Scientist: A lone tryptophan sits at one edge of a helical site on our target, a ferritin family protein from Gammaproteobacteria.

The target sequence is: MTDMEVPTVKSTAELLAHSLAFEIEASERYAELAGVMDHHNNDEVAEFFATMSKVEGIHANNLRRQAVEMNVGELPQLSSRWQSPEGPETIDFSDLHYLMSVRSALLLARHNETRAVEFFSSIASQADSDALRTLALEMAEEEREHVHLLDDWLAKHPEDEETWEEDTDKPIGQD

The starting design, a 63-residue minibinder, is: QDLEEFLIKEIRRLIKRIMDVIKDDEEGGDSEESRREILTLLQELREVIDLLREYRARQRRRR

A model of the two together, with the target as the first chain:
């Protein structure tokens, strides 16, 4: 994770543009994960992802209004794109993995929220103004809260059974 | 509850934003822009409150 390339960010307007891109990406990915979990009848986790999608959407709308005030141009997207924990490529959600377990979905989200924490923390460490540093630290802290929340949810879904090719297609006597 | 606490924090953040916008307006900001922003923030606040209510209702129904 320490090898992540972080662009040089020199202004709060540039930082806000990156934050907005991260929140838009997260909102869309959480919505897609909610659909996958709902399709698998994992109602509680589907509700969690749907809630995160809506909250991220609200954050994005707030940032859009701020971006208009600051006259921010086009949004960067490459750093914000969600990536598999195993590879550097973005996830193509049109090829959703129907065998994705609850835990795998939570780990994917956690990985990418951690990438966001590292991105904004790196900008803060390189910031040459107090305003930029303070804002980047605030953005990193918001993403860190998401990581903590995902850790709580991961604790509810431990690796207590084999998770790949799960028993969802078997006659399980569980209601 | 972890998600419940998260939503309550989000509600507090929106309330603080609303109070900050009101304060900026009193200090000579653009009053019409401030009123539009407050309305939008109130709508967002309602959305998060509804998420919390739905979450609490579903927790009760699941058991």

Colleague: Every structure and outcome here comes from comparing computed interfaces, and none is measured. Each step mutates the best design so far, the template, and is judged against it.

Scientist: With Arg58Met, would you call the binder stronger or weaker?

Colleague: Much weaker, by prediction. Arg58, on the binder's second helix, rests against the target's Glu47, and with methionine no reliable bound arrangement emerges. That acidic neighbor may prefer a polar partner.

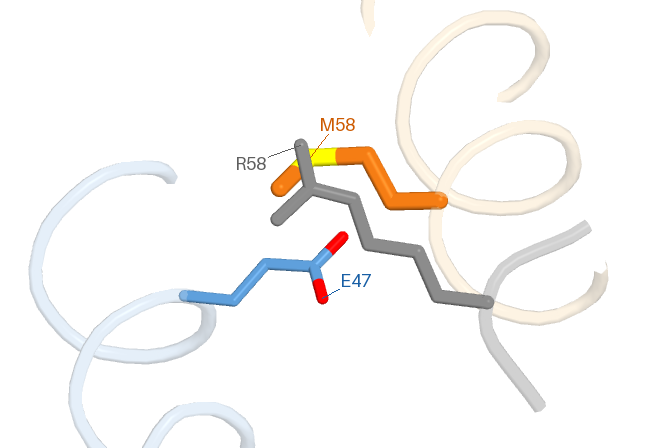
Arg58Met near target Glu47, with the old side chain gray, the new one orange and the target blue. Only one of the repeated predictions is pictured each time, with dashes for its possible hydrogen bonds; the text follows the consensus of the predictions, so the two can differ.

Scientist: Would Glu10Gln, Glu44Gln and Val48Phe together hurt binding?

Colleague: Yes, they're predicted to hurt badly. In the template, Glu10 hydrogen-bonds to target His59, Glu44 forms a salt bridge with target Arg65, and Val48 grazes target Ile58. The variant can't be placed confidently, so I can't apportion blame.

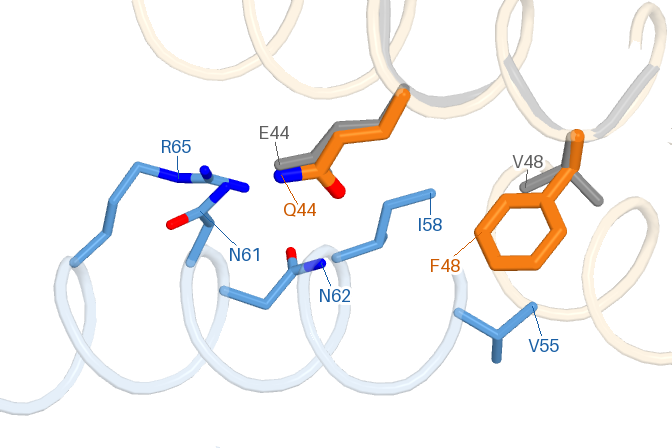
Glu44Gln and Val48Phe laid onto the earlier pose, near target Val55, Ile58, Asn62 and Arg65.

Scientist: Say whether Glu33Lys, Thr40Ile and Arg58Ser hurt or help.

Colleague: They help, as modelled, and make the new template. Binder position 33 stops presenting a like charge to target Glu69. Ile40 keeps threonine's contact with target Arg65 and adds target Asn62, while Ser58 hydrogen-bonds to target Glu47. Elsewhere, salt bridges to target Arg65 go, and binder Lys9 pairs with target Glu145. No single mutation can take the credit.

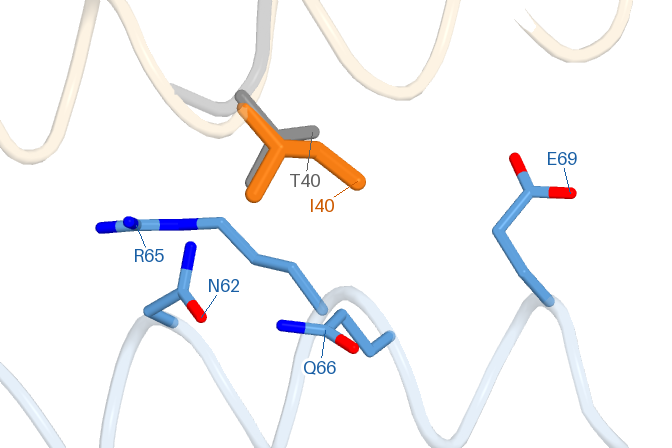
Thr40Ile near target Asn62 and Arg65, with the old binder laid onto the new pose.

Scientist: Relative to that template, would Ile40Val be expected to raise or lower binding?

Colleague: Lower it, most likely. Valine still touches target Arg65 but loses Asn62. Isoleucine's extra carbon seems to provide useful reach, and it stays.

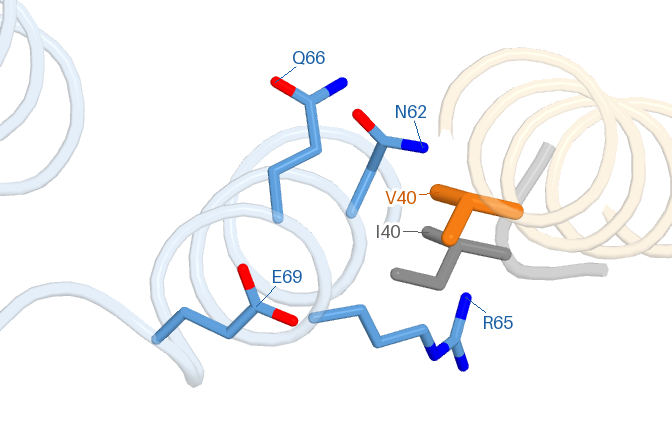
Ile40Val near target Asn62, Arg65, Gln66 and Glu69.

Scientist: Does Leu51Tyr make a stronger or weaker binder?

Colleague: Weaker, in the prediction. Leu51, on the second helix, lies against target Thr51, Lys54 and Val55. Tyrosine gains a hydrogen bond to that threonine but loses the valine, and binder Glu54 loses its salt bridge to target Lys54. A compact aliphatic side chain probably fits better.

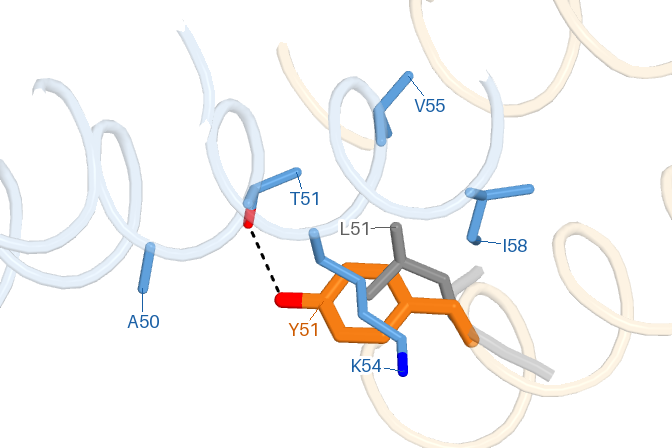
Leu51Tyr near target Thr51, Lys54, Val55 and Ile58.

Scientist: Would Val48Phe alone hurt how the binder sticks?

Colleague: No, it's predicted to help, and it joins the template. Valine reaches only target Ile58, whereas phenylalanine spreads across Val55, Ile58 and His59. Binder Leu51 also picks up target Ile58. Covering this largely nonpolar patch apparently outweighs losses on the first helix, including Glu10's hydrogen bond to target His59.

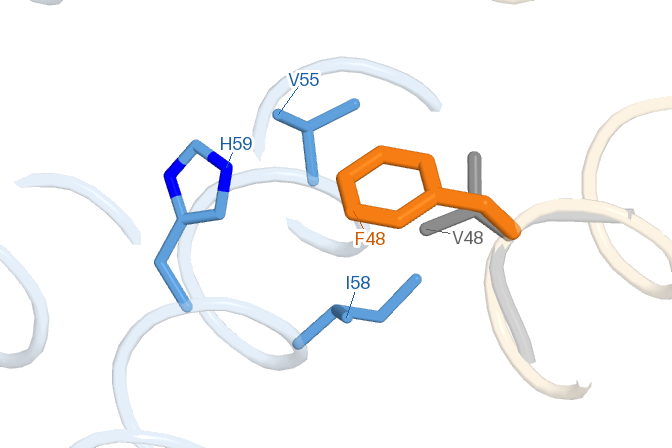
Val48Phe near target Val55, Ile58 and His59.

Scientist: Do Asp2Glu, Phe6His and Glu44Asp hurt or help?

Colleague: They hurt predicted binding. On the binder's first helix, Glu2 keeps the salt bridge to target Lys156 but loses target Leu149 and the hydrogen bond to that tryptophan, Trp153. His6 retains target Leu149 while losing Val55 and His146. Binder Asp44 keeps target Asn62 and adds a salt bridge to Arg65, so I suspect the first-helix changes, though neither is isolated.

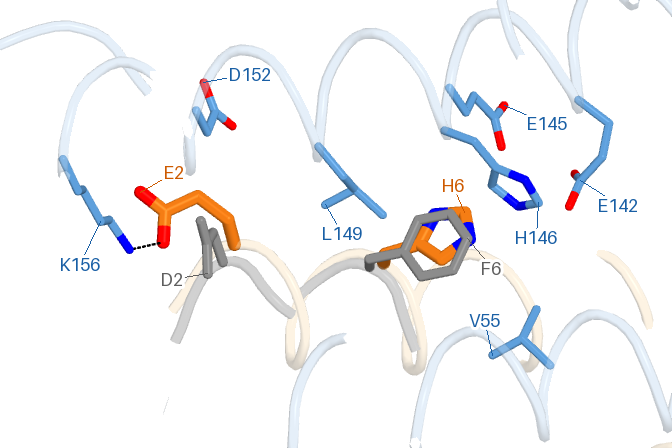
Asp2Glu and Phe6His near target Val55, His146, Leu149, Asp152 and Lys156.

Scientist: Would you expect Glu47Gln, Glu54Thr and Arg62Lys to raise or lower binding?

Colleague: Lower it sharply, with no dependable complex predicted. The binder's Glu47, Glu54 and Arg62 form salt bridges with the target's Arg65, Lys54 and Glu47, respectively. Neutralizing the acids and shortening the base may undo the charge pairing along the second helix.

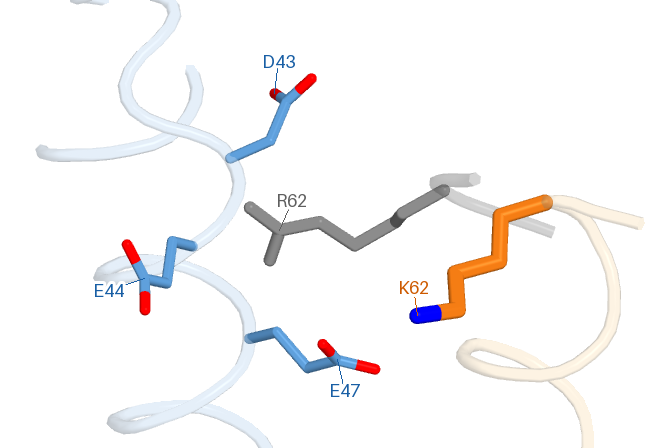
Arg62Lys laid onto the earlier pose, near target Asp43, Glu44 and Glu47.

Scientist: With Glu44Gln by itself, is the binder stronger or weaker?

Colleague: Far weaker, as computed. Binder Glu44 touches and hydrogen-bonds to target Asn62, and with glutamine the binder's placement becomes uncertain. Glutamine is similar in size and can also hydrogen-bond, so the negative charge probably matters, perhaps because target Arg65 is nearby.

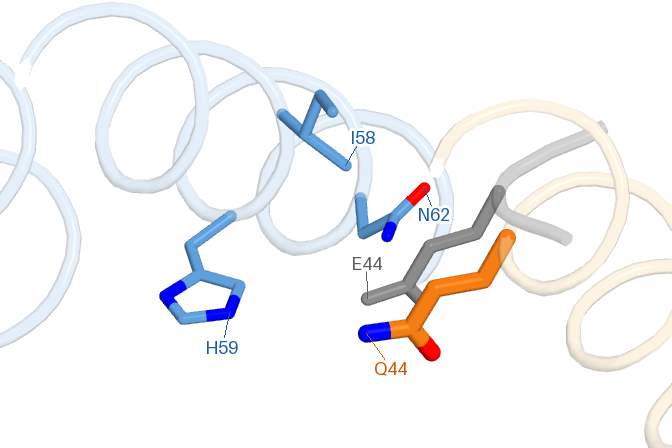
Glu44Gln near target Ile58, His59 and Asn62.

Scientist: Would Leu3Met hurt binding?

Colleague: No, the prediction shows no real effect. Leu3, early in the first helix, contacts target Phe48 and Thr51. Methionine keeps those and extends to target Met52 and Leu149, but the added contacts bring no evident gain, so leucine stays.

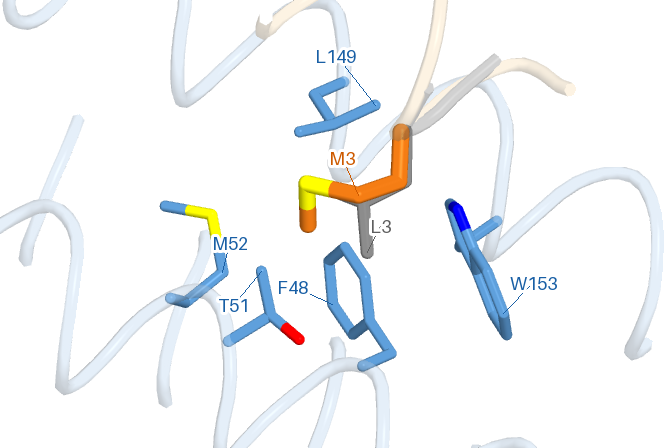
Leu3Met near target Phe48, Thr51, Met52 and Leu149.

Scientist: Say whether Gln1Asp hurts or helps.

Colleague: Neither, as modelled. Neither residue makes lasting contact with the target from this loop at the binder's tip. Neighboring Asp2 loses its salt bridge to target Lys156, which suggests that pairing is dispensable. The template is unchanged.

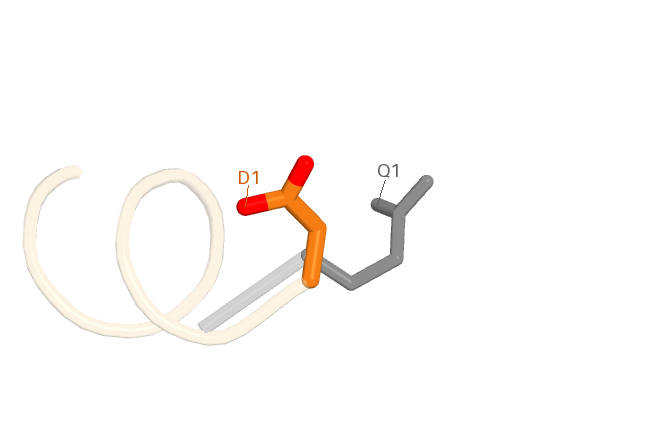
Gln1Asp, with no target residue close enough to draw.

Scientist: Would Phe48Trp, Leu51Tyr and Tyr55Lys raise or lower binding?

Colleague: They're expected to lower it greatly. Trp48 touches the same target residues as phenylalanine, but Tyr51 loses target Val55 and Ile58. Lys55 turns tyrosine's contact with target Glu47 into a salt bridge, while binder Ser58 and Gln59 lose their hydrogen bonds to it. Leu51Tyr is suspect, given its earlier result alone, but the others may contribute.

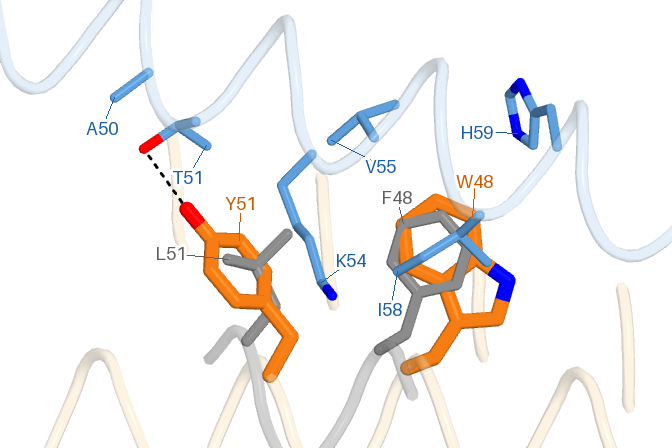
Leu51Tyr and Phe48Trp near target Thr51, Lys54, Val55, Ile58 and His59.

Scientist: Would you call the binder stronger or weaker with Arg13Lys?

Colleague: Neither; predicted binding is comparable. In this template, Arg13 on the first helix has no stable partner on the target. Lysine finds a salt bridge with target Glu145, but exposed ion pairs often gain little over contact with water, which may apply here. Arginine stays.

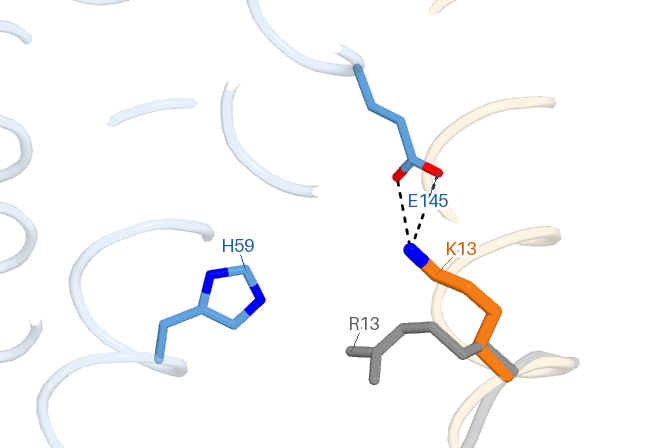
Arg13Lys near target His59 and Glu145.

Scientist: Would Arg17Lys hurt how it sticks?

Colleague: No, no real effect is expected. This first-helix position keeps its positive charge, and neither side chain holds on to the target. The mutation isn't carried forward.

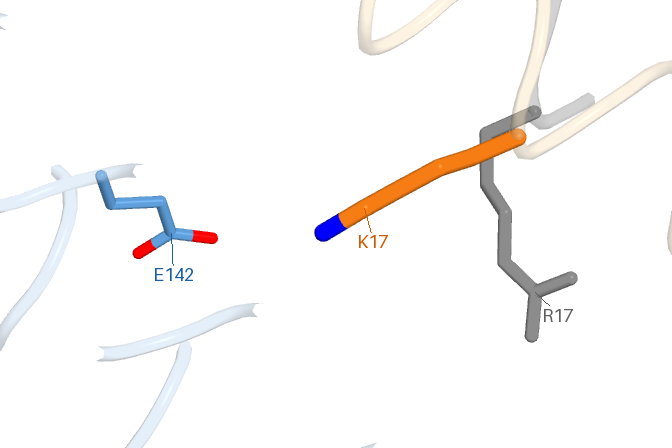
Arg17Lys near target Glu142.

Scientist: Does Phe48Tyr hurt or help?

Colleague: It hurts predicted binding severely. Tyrosine keeps target Ile58 and hydrogen-bonds to His59, but gives up phenylalanine's packing against target Val55 and His59. Accommodating the hydroxyl may pull the ring off the patch.

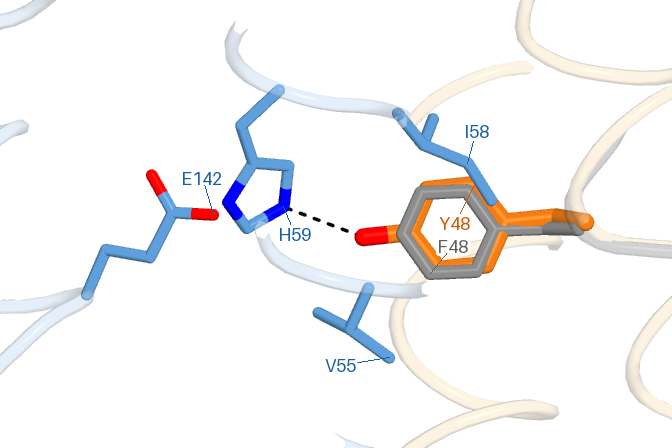
Phe48Tyr near target Val55, Ile58, His59 and Glu142.

Scientist: Relative to the template, would Phe48Arg be expected to raise or lower binding?

Colleague: Lower it, most likely by a lot. No convincing complex is predicted once the ring covering target Val55, Ile58 and His59 is gone. A flexible, charged side chain is presumably costly to bury there.

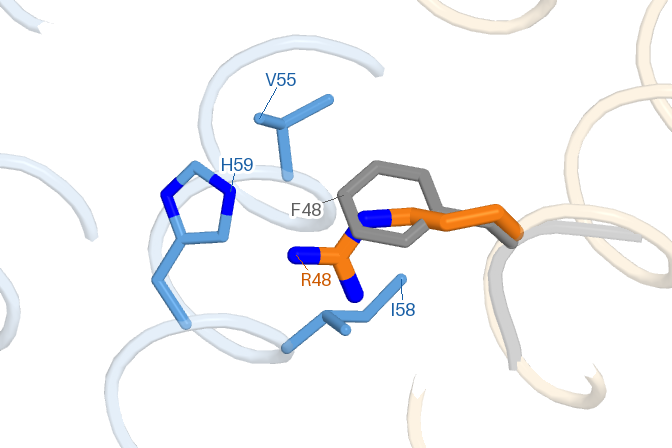
Phe48Arg laid onto the earlier pose, near target Val55, Ile58 and His59.

Scientist: Do Glu10Arg, Glu54Arg and Tyr55Glu give a stronger or weaker binder?

Colleague: Much weaker, by prediction, with no trustworthy docking. Binder Glu10 sits near target Glu145, so reversing its charge could relieve repulsion. However, Arg54 would face target Lys54 in place of a salt bridge, and Glu55 would put an acid where tyrosine meets target Glu47. Those repulsions are plausible causes, but this step doesn't separate them.

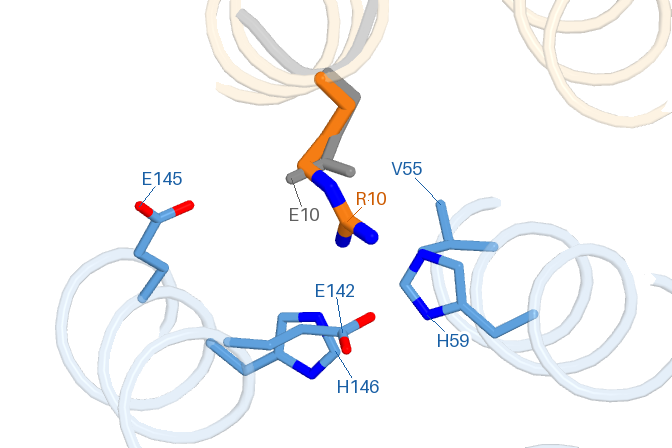
Glu10Arg laid onto the earlier pose, near target His59, Glu142, Glu145 and His146.

Scientist: Would Phe6Met, Glu54Asp and Gln59Arg hurt binding?

Colleague: Yes, they're predicted to hurt. Met6 keeps target Val55 and Leu149 but loses His146. The shorter Asp54 no longer pairs with target Lys54, and Arg59 only brushes target Glu44 and Glu47, losing glutamine's hydrogen bond to the latter. Any of these losses could matter.

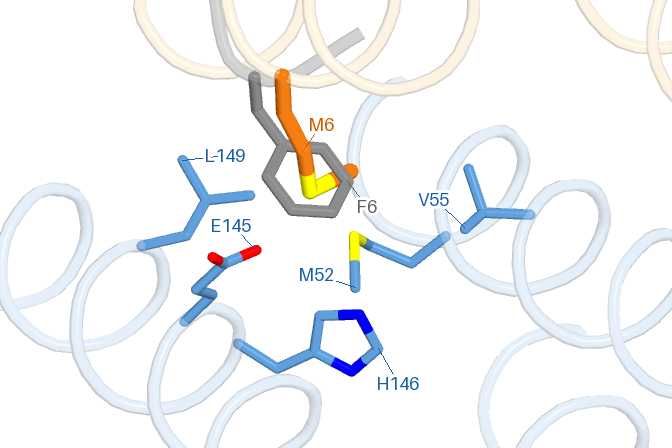
Phe6Met near target Met52, Val55, His146 and Leu149.

Scientist: Which design comes out best overall?

Colleague: The template carrying Glu33Lys, Thr40Ile, Val48Phe and Arg58Ser. It is predicted to bind far better than the start, with a confidently modelled interface.

Its sequence is: QDLEEFLIKEIRRLIKRIMDVIKDDEEGGDSEKSRREILILLQELREFIDLLREYRASQRRRR

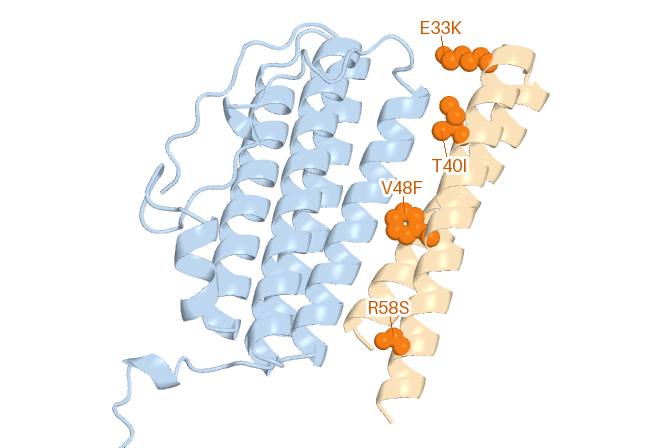
The whole final complex, with the target pale blue, the binder pale orange and the side chains that differ from the start as orange spheres.

Scientist: So what does this target want from a binder?

Colleague: The predictions favor a closely fitted nonpolar center, with binder Phe48 over target Val55, Ile58 and His59, and binder Leu51 alongside. Near target Asn62 and Arg65, they favor an acid at binder position 44 and isoleucine over valine at 40. Single mutations support each of these choices.

The evidence for the rim is less direct, since it comes mostly from combined mutations. It favors keeping binder Asp2 at target Trp153, and binder Phe6 against target His146 and Leu149. It also favors binder Glu47 and Glu54 opposite target Arg65 and Lys54, with the binder's Tyr55, Ser58, Gln59 and Arg62 around target Glu47.

On the binder, the predictions argue against tyrosine or arginine at 48, tyrosine at 51, glutamine at 44 and methionine at 58. Positions 1, 3, 13 and 17 tolerate the mutations tried. Above all, they favor preserving the central packing, even when giving some up would add a hydrogen bond.